Researcher: What stands out on this target is an exposed aspartate, on a loop that also carries an asparagine, a threonine and a lysine. The protein is an archaeal acylphosphatase, from a family of small enzymes that hydrolyse acyl phosphates. The binder is a nanobody. These are the starting sequences, each numbered straight along the chain.

Target: MPAVKITVHGIVQGVGYRALVAEIAKQFGIKGYIENMPDGSVEILAIGKKSKIEEFLKLINVDTKHGPQVHKIDSHAEEETDSYDTFEIS
Starting nanobody: QVQLVETGGGLVQAGGSLRLSCAASGSTFSIVIMGWFRQAPGKEREFVATINIRRGSTYYADSVKGRFTISRDNGKNMVYLQMHSLKPEDTAIYYCAALTLDPSNPDRAKLYWGQGTQVTVSS

Modeller: The aspartate is target D63, with N61, V62, T64 and K65 around it. The binder's CDR2 reaches it with R54 and R55, while CDR3 lies along a helix containing target L20, E23 and I24. Everything said here about structure or outcome is a model's prediction; none of it has been measured.

Researcher: Take R54 in CDR2 first. It forms a salt bridge with target D63 and an H-bond to the backbone of T64. What does R54Y do?

Modeller: R54Y is predicted to be very helpful, and it joins the baseline. Y54 gives up the salt bridge and the H-bond but still lies against D63, T64 and K65. Binder R55 keeps its own salt bridge with D63, so the likely reason is that a second positive charge is not needed beside K65, where an uncharged aromatic ring sits more easily.

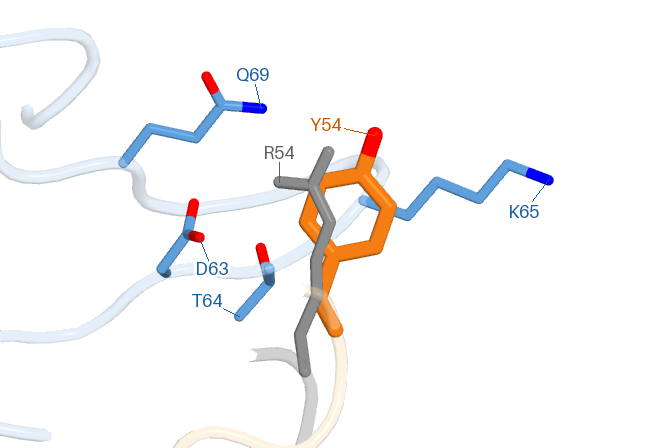
R54Y in CDR2, beside target D63, T64, K65 and Q69; the old side chain is gray, the new one orange and the target's residues blue. Each close-up shows one of several predicted models, with close polar atoms joined by dashes; the text follows the consensus of the predictions, so the two can differ.

Researcher: Next, two edits together: Y59E at the end of CDR2, where the tyrosine touches target N61, and K110H in CDR3, at the edge of the interface near E23.

Modeller: The pair is predicted to be helpful, and both edits are carried forward. E59 now rests on target K58 and H-bonds to N61. A negative side chain probably suits the neighbourhood of a lysine. Residue 110 only grazes E23 before and after, but this variant alone can't divide the credit.

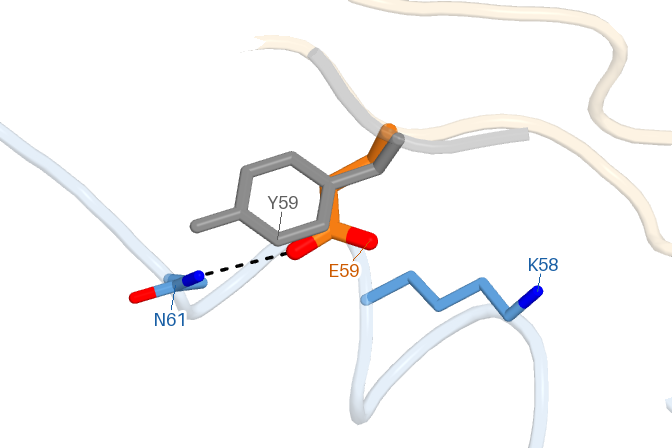
Y59E in CDR2, with target K58 and N61.

Researcher: I33 in CDR1 sits against target V62. What about I33V?

Modeller: That edit is predicted to be helpful, so V33 enters the baseline. It is a small trim, and the valine still meets V62. The contacts don't explain the gain: nothing new forms, and L101 and A109 in CDR3 each lose a contact with the target's helix.

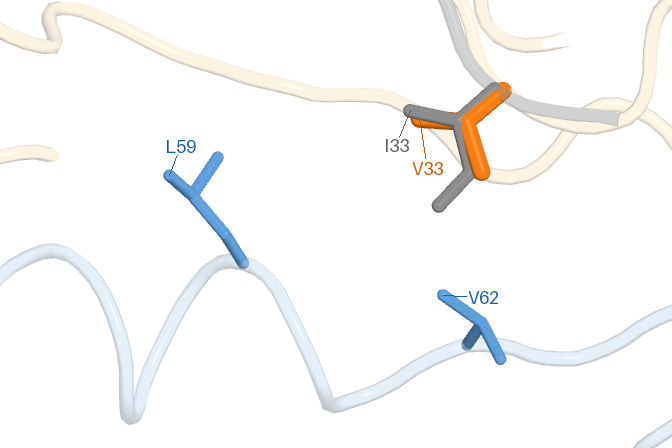
I33V in CDR1, with target L59 and V62.

Researcher: The next variant lengthens that same residue, V33L, and adds A109Y in CDR3, where the alanine touches target L20.

Modeller: Together they are predicted to be very harmful, and the baseline stands. Y109 gains plenty: an H-bond to the backbone of G16 and contact with A19, L20 and E23. Yet L33 only brushes V62 and L59, and the neighbouring L111 loses its backbone H-bond to E23. Crowding by the larger side chains is a plausible cause, though the two edits aren't separated.

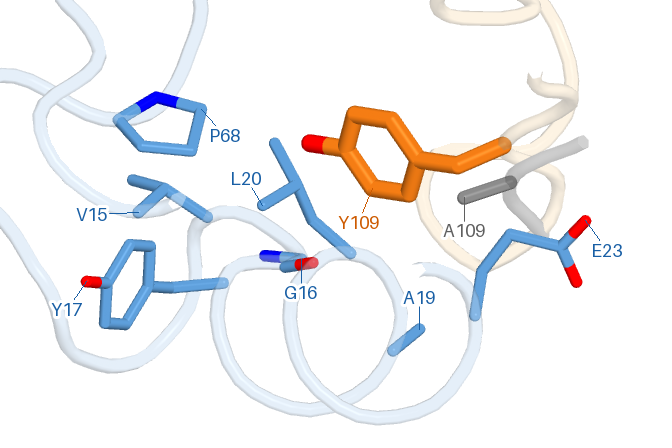
A109Y in CDR3, with target V15, G16, Y17, A19, L20, E23 and P68.

Researcher: And Y54R, which puts arginine back at 54 in the current baseline?

Modeller: It is predicted to be very harmful and isn't kept. R54 now touches only K65, without the contacts to D63 and T64 that Y54 has. Two positive side chains side by side probably repel, which fits the result of the opposite edit.

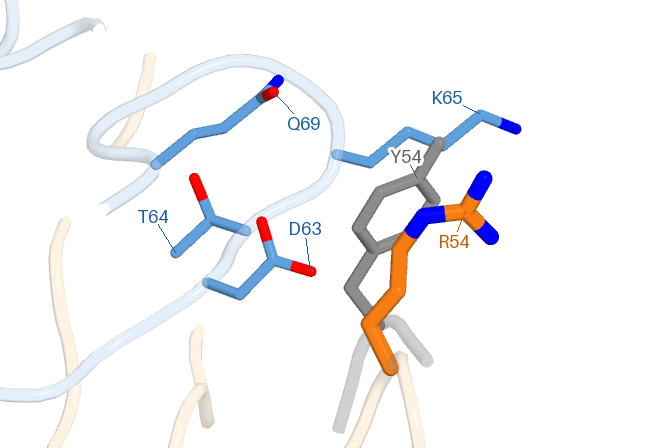
Y54R in CDR2, with target D63, T64, K65 and Q69.

Researcher: Now V32L in CDR1, where the valine meets target T64, combined with A109L in CDR3.

Modeller: This pair is predicted to be very harmful, so the baseline is unchanged. The model can't settle on how the binder would sit, which leaves no contacts to interpret. Nor can the blame be split between the two leucines.

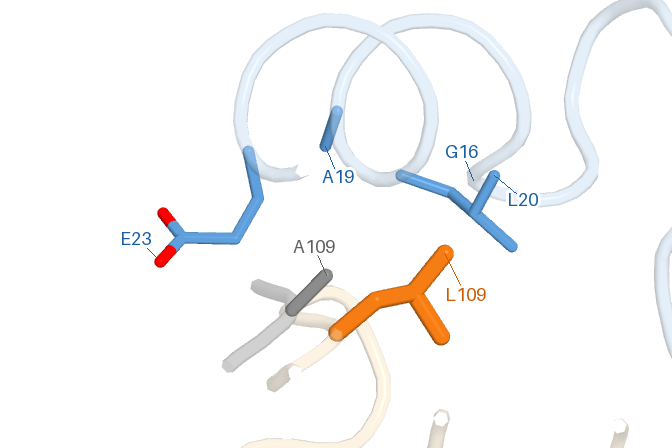
A109L in CDR3, with target G16, A19, L20 and E23.

Researcher: What if residue 109 changes alone, as A109F?

Modeller: A109F is predicted to be harmful, though less severely than either pair that enlarged this residue. F109 still covers L20, but L99 loses I24, and L111 loses both its backbone H-bond to E23 and its packing there. A large ring probably crowds the CDR3 residues beside it. The baseline keeps A109.

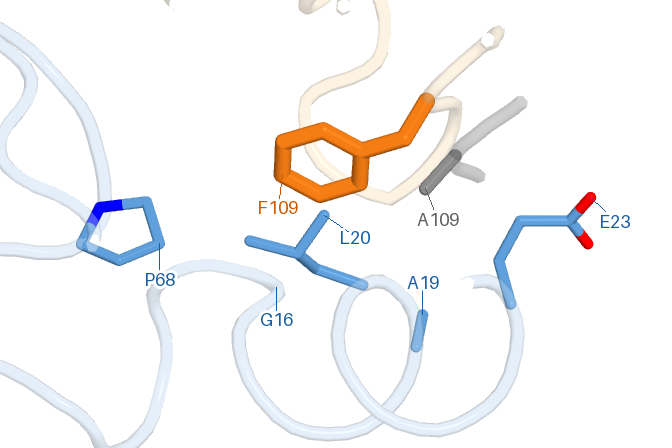
A109F in CDR3, with target G16, A19, L20, E23 and P68.

Researcher: L101, also in CDR3, sits against target G16 and P68. How does L101R fare?

Modeller: Very harmful, by prediction, and it is dropped. The whole binder is placed differently, with R101 in a salt bridge with E55 and lying on L59. The spot by G16 and P68 offers a positive charge no partner, which may be why the original placement is lost.

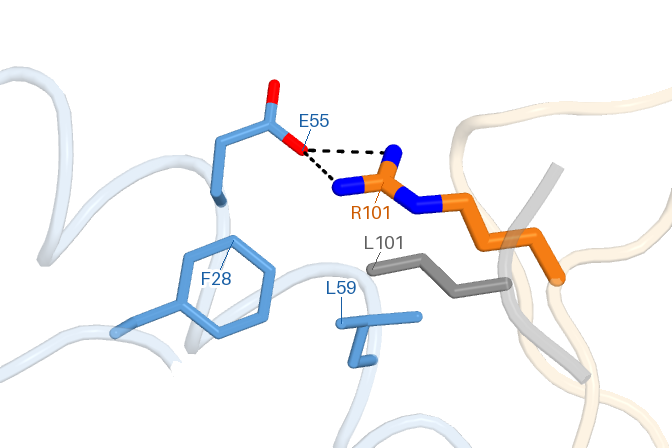
L101R in CDR3, with target F28, E55 and L59; the old binder is laid onto the new pose.

Researcher: R55 holds the salt bridge with target D63. What about R55T?

Modeller: The prediction is again very harmful, and R55 stays. T55 still touches D63 but has no charge to pair with it. Nearby, N52 loses its H-bond to the backbone of N61 and its contact with V62. The missing charge is the simplest explanation.

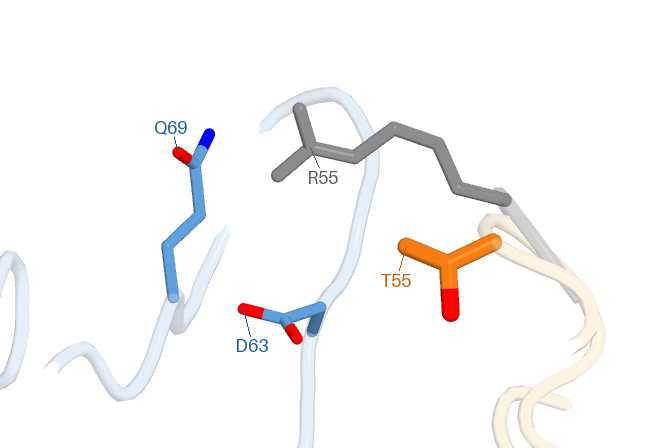
R55T in CDR2, with target D63 and Q69.

Researcher: That brings up N52 in CDR2, which H-bonds to the backbone of target N61 and D63. What does N52R do?

Modeller: It is predicted to be very harmful, so N52 remains. R52 keeps the H-bond to the backbone of N61 but loses the one to D63, along with its packing there. The longer side chain is probably too big for a place that asparagine fits.

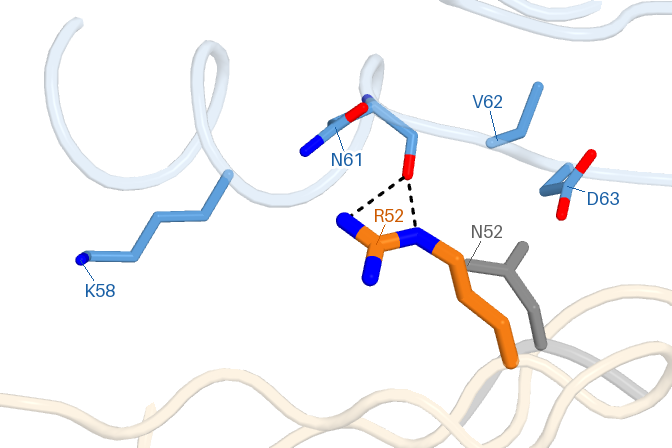
N52R in CDR2, with target K58, N61, V62 and D63.

Researcher: Back to L101, this time as L101F.

Modeller: L101F is predicted to be harmless, about level with the baseline, which keeps leucine. F101 still covers G16 and P68 and adds L20, while V33 loses V62 and L111 loses its packing on E23. Staying hydrophobic seems to be what preserves the fit.

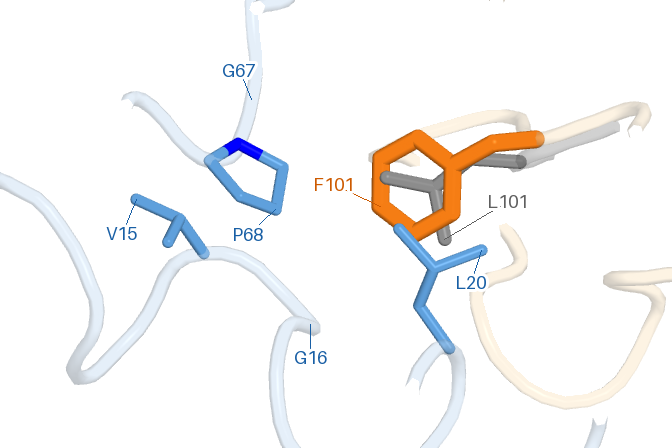
L101F in CDR3, with target V15, G16, L20, G67 and P68.

Researcher: Two serines next: V32S in CDR1, facing target T64, and P106S in CDR3, at the margin near V15, G16 and A19.

Modeller: That variant is predicted to be harmful and goes no further. S32 merely grazes T64, where V32 packs properly, and S106 touches as little as the proline does. The small, polar serine at 32 may be the weaker part, but the edits aren't separated.

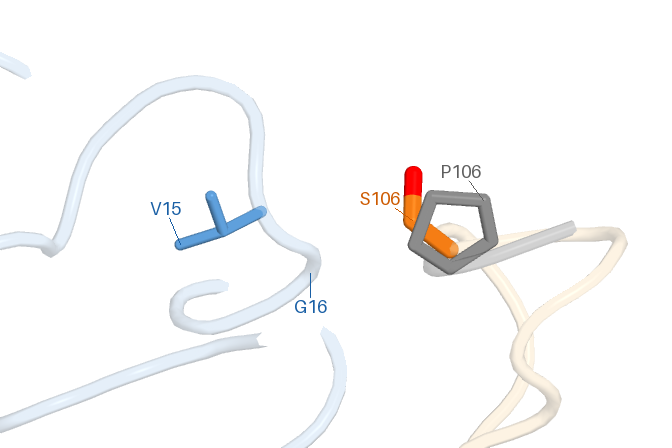
P106S in CDR3, with target V15 and G16.

Researcher: Then L99Y with L111P, both in CDR3. L99 covers target L20 and I24; L111 packs on E23, Q27 and F28 and has a backbone H-bond to E23.

Modeller: Very harmful together, according to the prediction, and neither is adopted. Y99 gains an H-bond to Q27 but leaves I24. P111 keeps only its packing on E23, and W113 loses its contacts with Q27 and F28. Proline, being smaller than leucine, probably covers less of the helix, but how much each edit contributes is unknown.

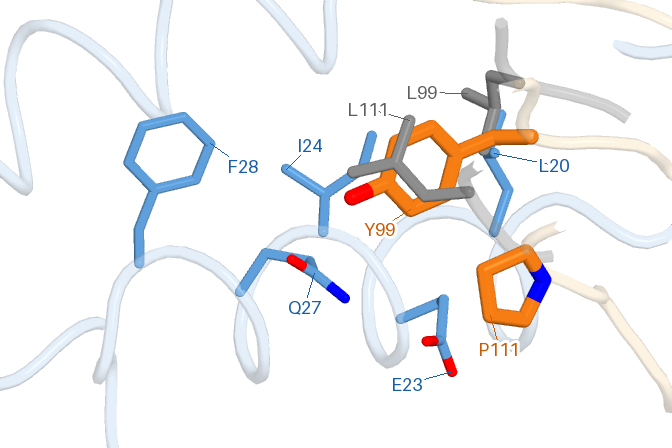
L99Y and L111P in CDR3, with target L20, E23, I24, Q27 and F28.

Researcher: N52 again, now as N52Y?

Modeller: The edit is predicted to be very harmful, and asparagine stays. Y52 H-bonds to the backbone of K58 instead of N61 and D63, and E59 loses its H-bond to N61. As with arginine, the side chain is probably too large here.

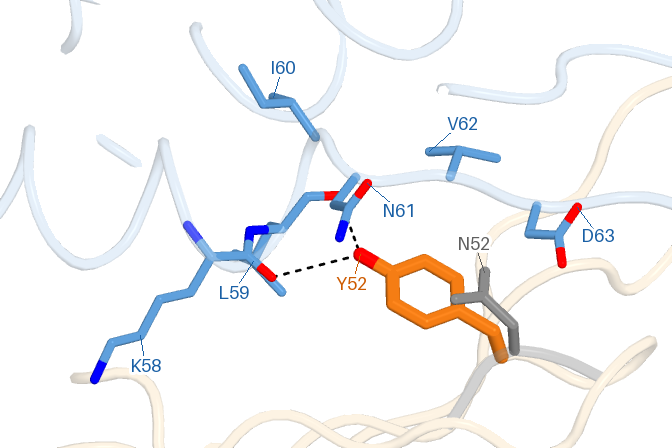
N52Y in CDR2, with target K58, L59, I60, N61, V62 and D63.

Researcher: What does H110K do, returning residue 110 to lysine?

Modeller: Nothing much: it is predicted to be harmless, and the baseline keeps H110. Either side chain just skims E23. This suggests that most of the gain from the earlier pair came from Y59E.

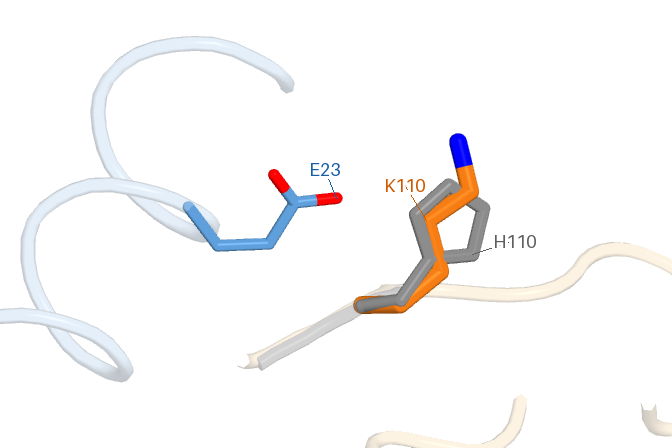
H110K in CDR3, with target E23.

Researcher: And L101K?

Modeller: L101K is predicted to be very harmful and is set aside. The binder is again placed differently, with K101 in a salt bridge with E55 and touching L59. As with arginine, a positive charge probably doesn't suit the spot by G16 and P68.

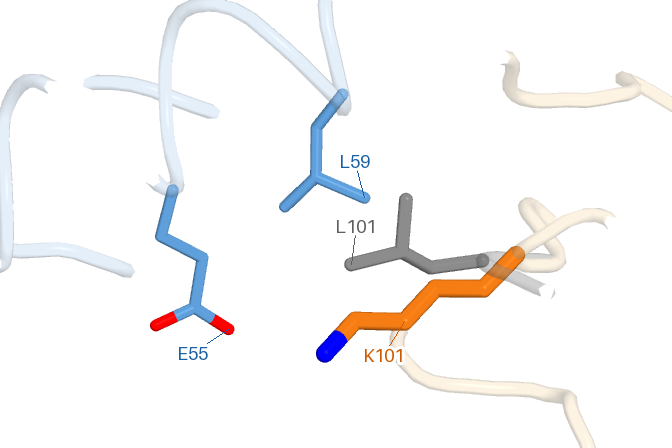
L101K in CDR3, with target E55 and L59; the old binder is laid onto the new pose.

Researcher: P106W puts a large ring at the margin of CDR3. Does it matter?

Modeller: By prediction it is harmless, no better than the baseline, so P106 stays. W106 does reach G14, V15, G16 and H66. The contacts don't show why that brings no gain.

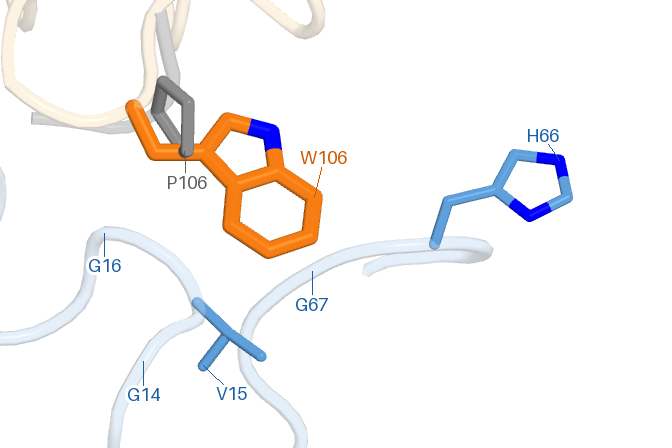
P106W in CDR3, with target G14, V15, G16, H66 and G67.

Researcher: L99F, with no second edit alongside?

Modeller: Also predicted to be harmless, and L99 is retained. F99 keeps L20 and I24 and adds L59, while L111 loses its backbone H-bond to E23. One hydrophobic side chain seems able to stand in for another.

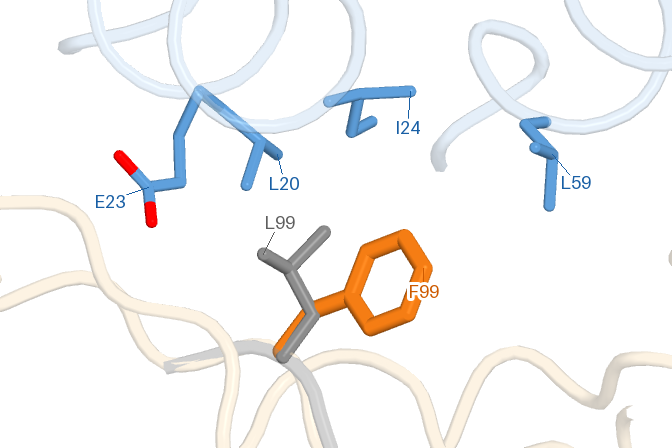
L99F in CDR3, with target L20, E23, I24 and L59.

Researcher: So which design comes out best overall?

Modeller: The baseline carrying R54Y, Y59E, K110H and I33V. It is predicted to be far better than the start, with a confidently modelled interface.

Best design: QVQLVETGGGLVQAGGSLRLSCAASGSTFSIVVMGWFRQAPGKEREFVATINIYRGSTEYADSVKGRFTISRDNGKNMVYLQMHSLKPEDTAIYYCAALTLDPSNPDRAHLYWGQGTQVTVSS

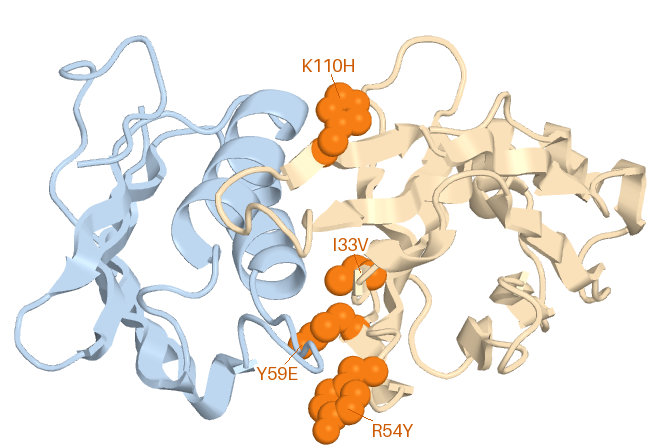
The whole complex, target pale blue and binder pale orange, with the side chains that differ from the start as orange spheres.

Researcher: What does this target want from a binder, then?

Modeller: Around D63, the predictions favor one arginine, at 55, with an uncharged aromatic at 54 beside K65. They favor asparagine at 52, where both larger side chains tried are predicted to be very harmful. At 59, a glutamate suits K58 and N61, though it was tested only alongside K110H.

In CDR1, valine does well at 33. Leucine there, and leucine or serine at 32, appear only in harmful pairs, so the case against them is tentative.

Along the helix and the loop by G16, CDR3 should stay hydrophobic at 99 and 101. Leucine or phenylalanine serves at either; avoid a positive charge at 101. Tyrosine at 99 is unresolved, as is proline at 111, because they were tried only together. Keep 109 small: phenylalanine is predicted to be harmful by itself, and tyrosine and leucine fare badly in pairs. Positions 106 and 110 matter less, although serine at 106 was never tested alone.

Extra contacts are no guarantee either: several variants gain some without any predicted benefit.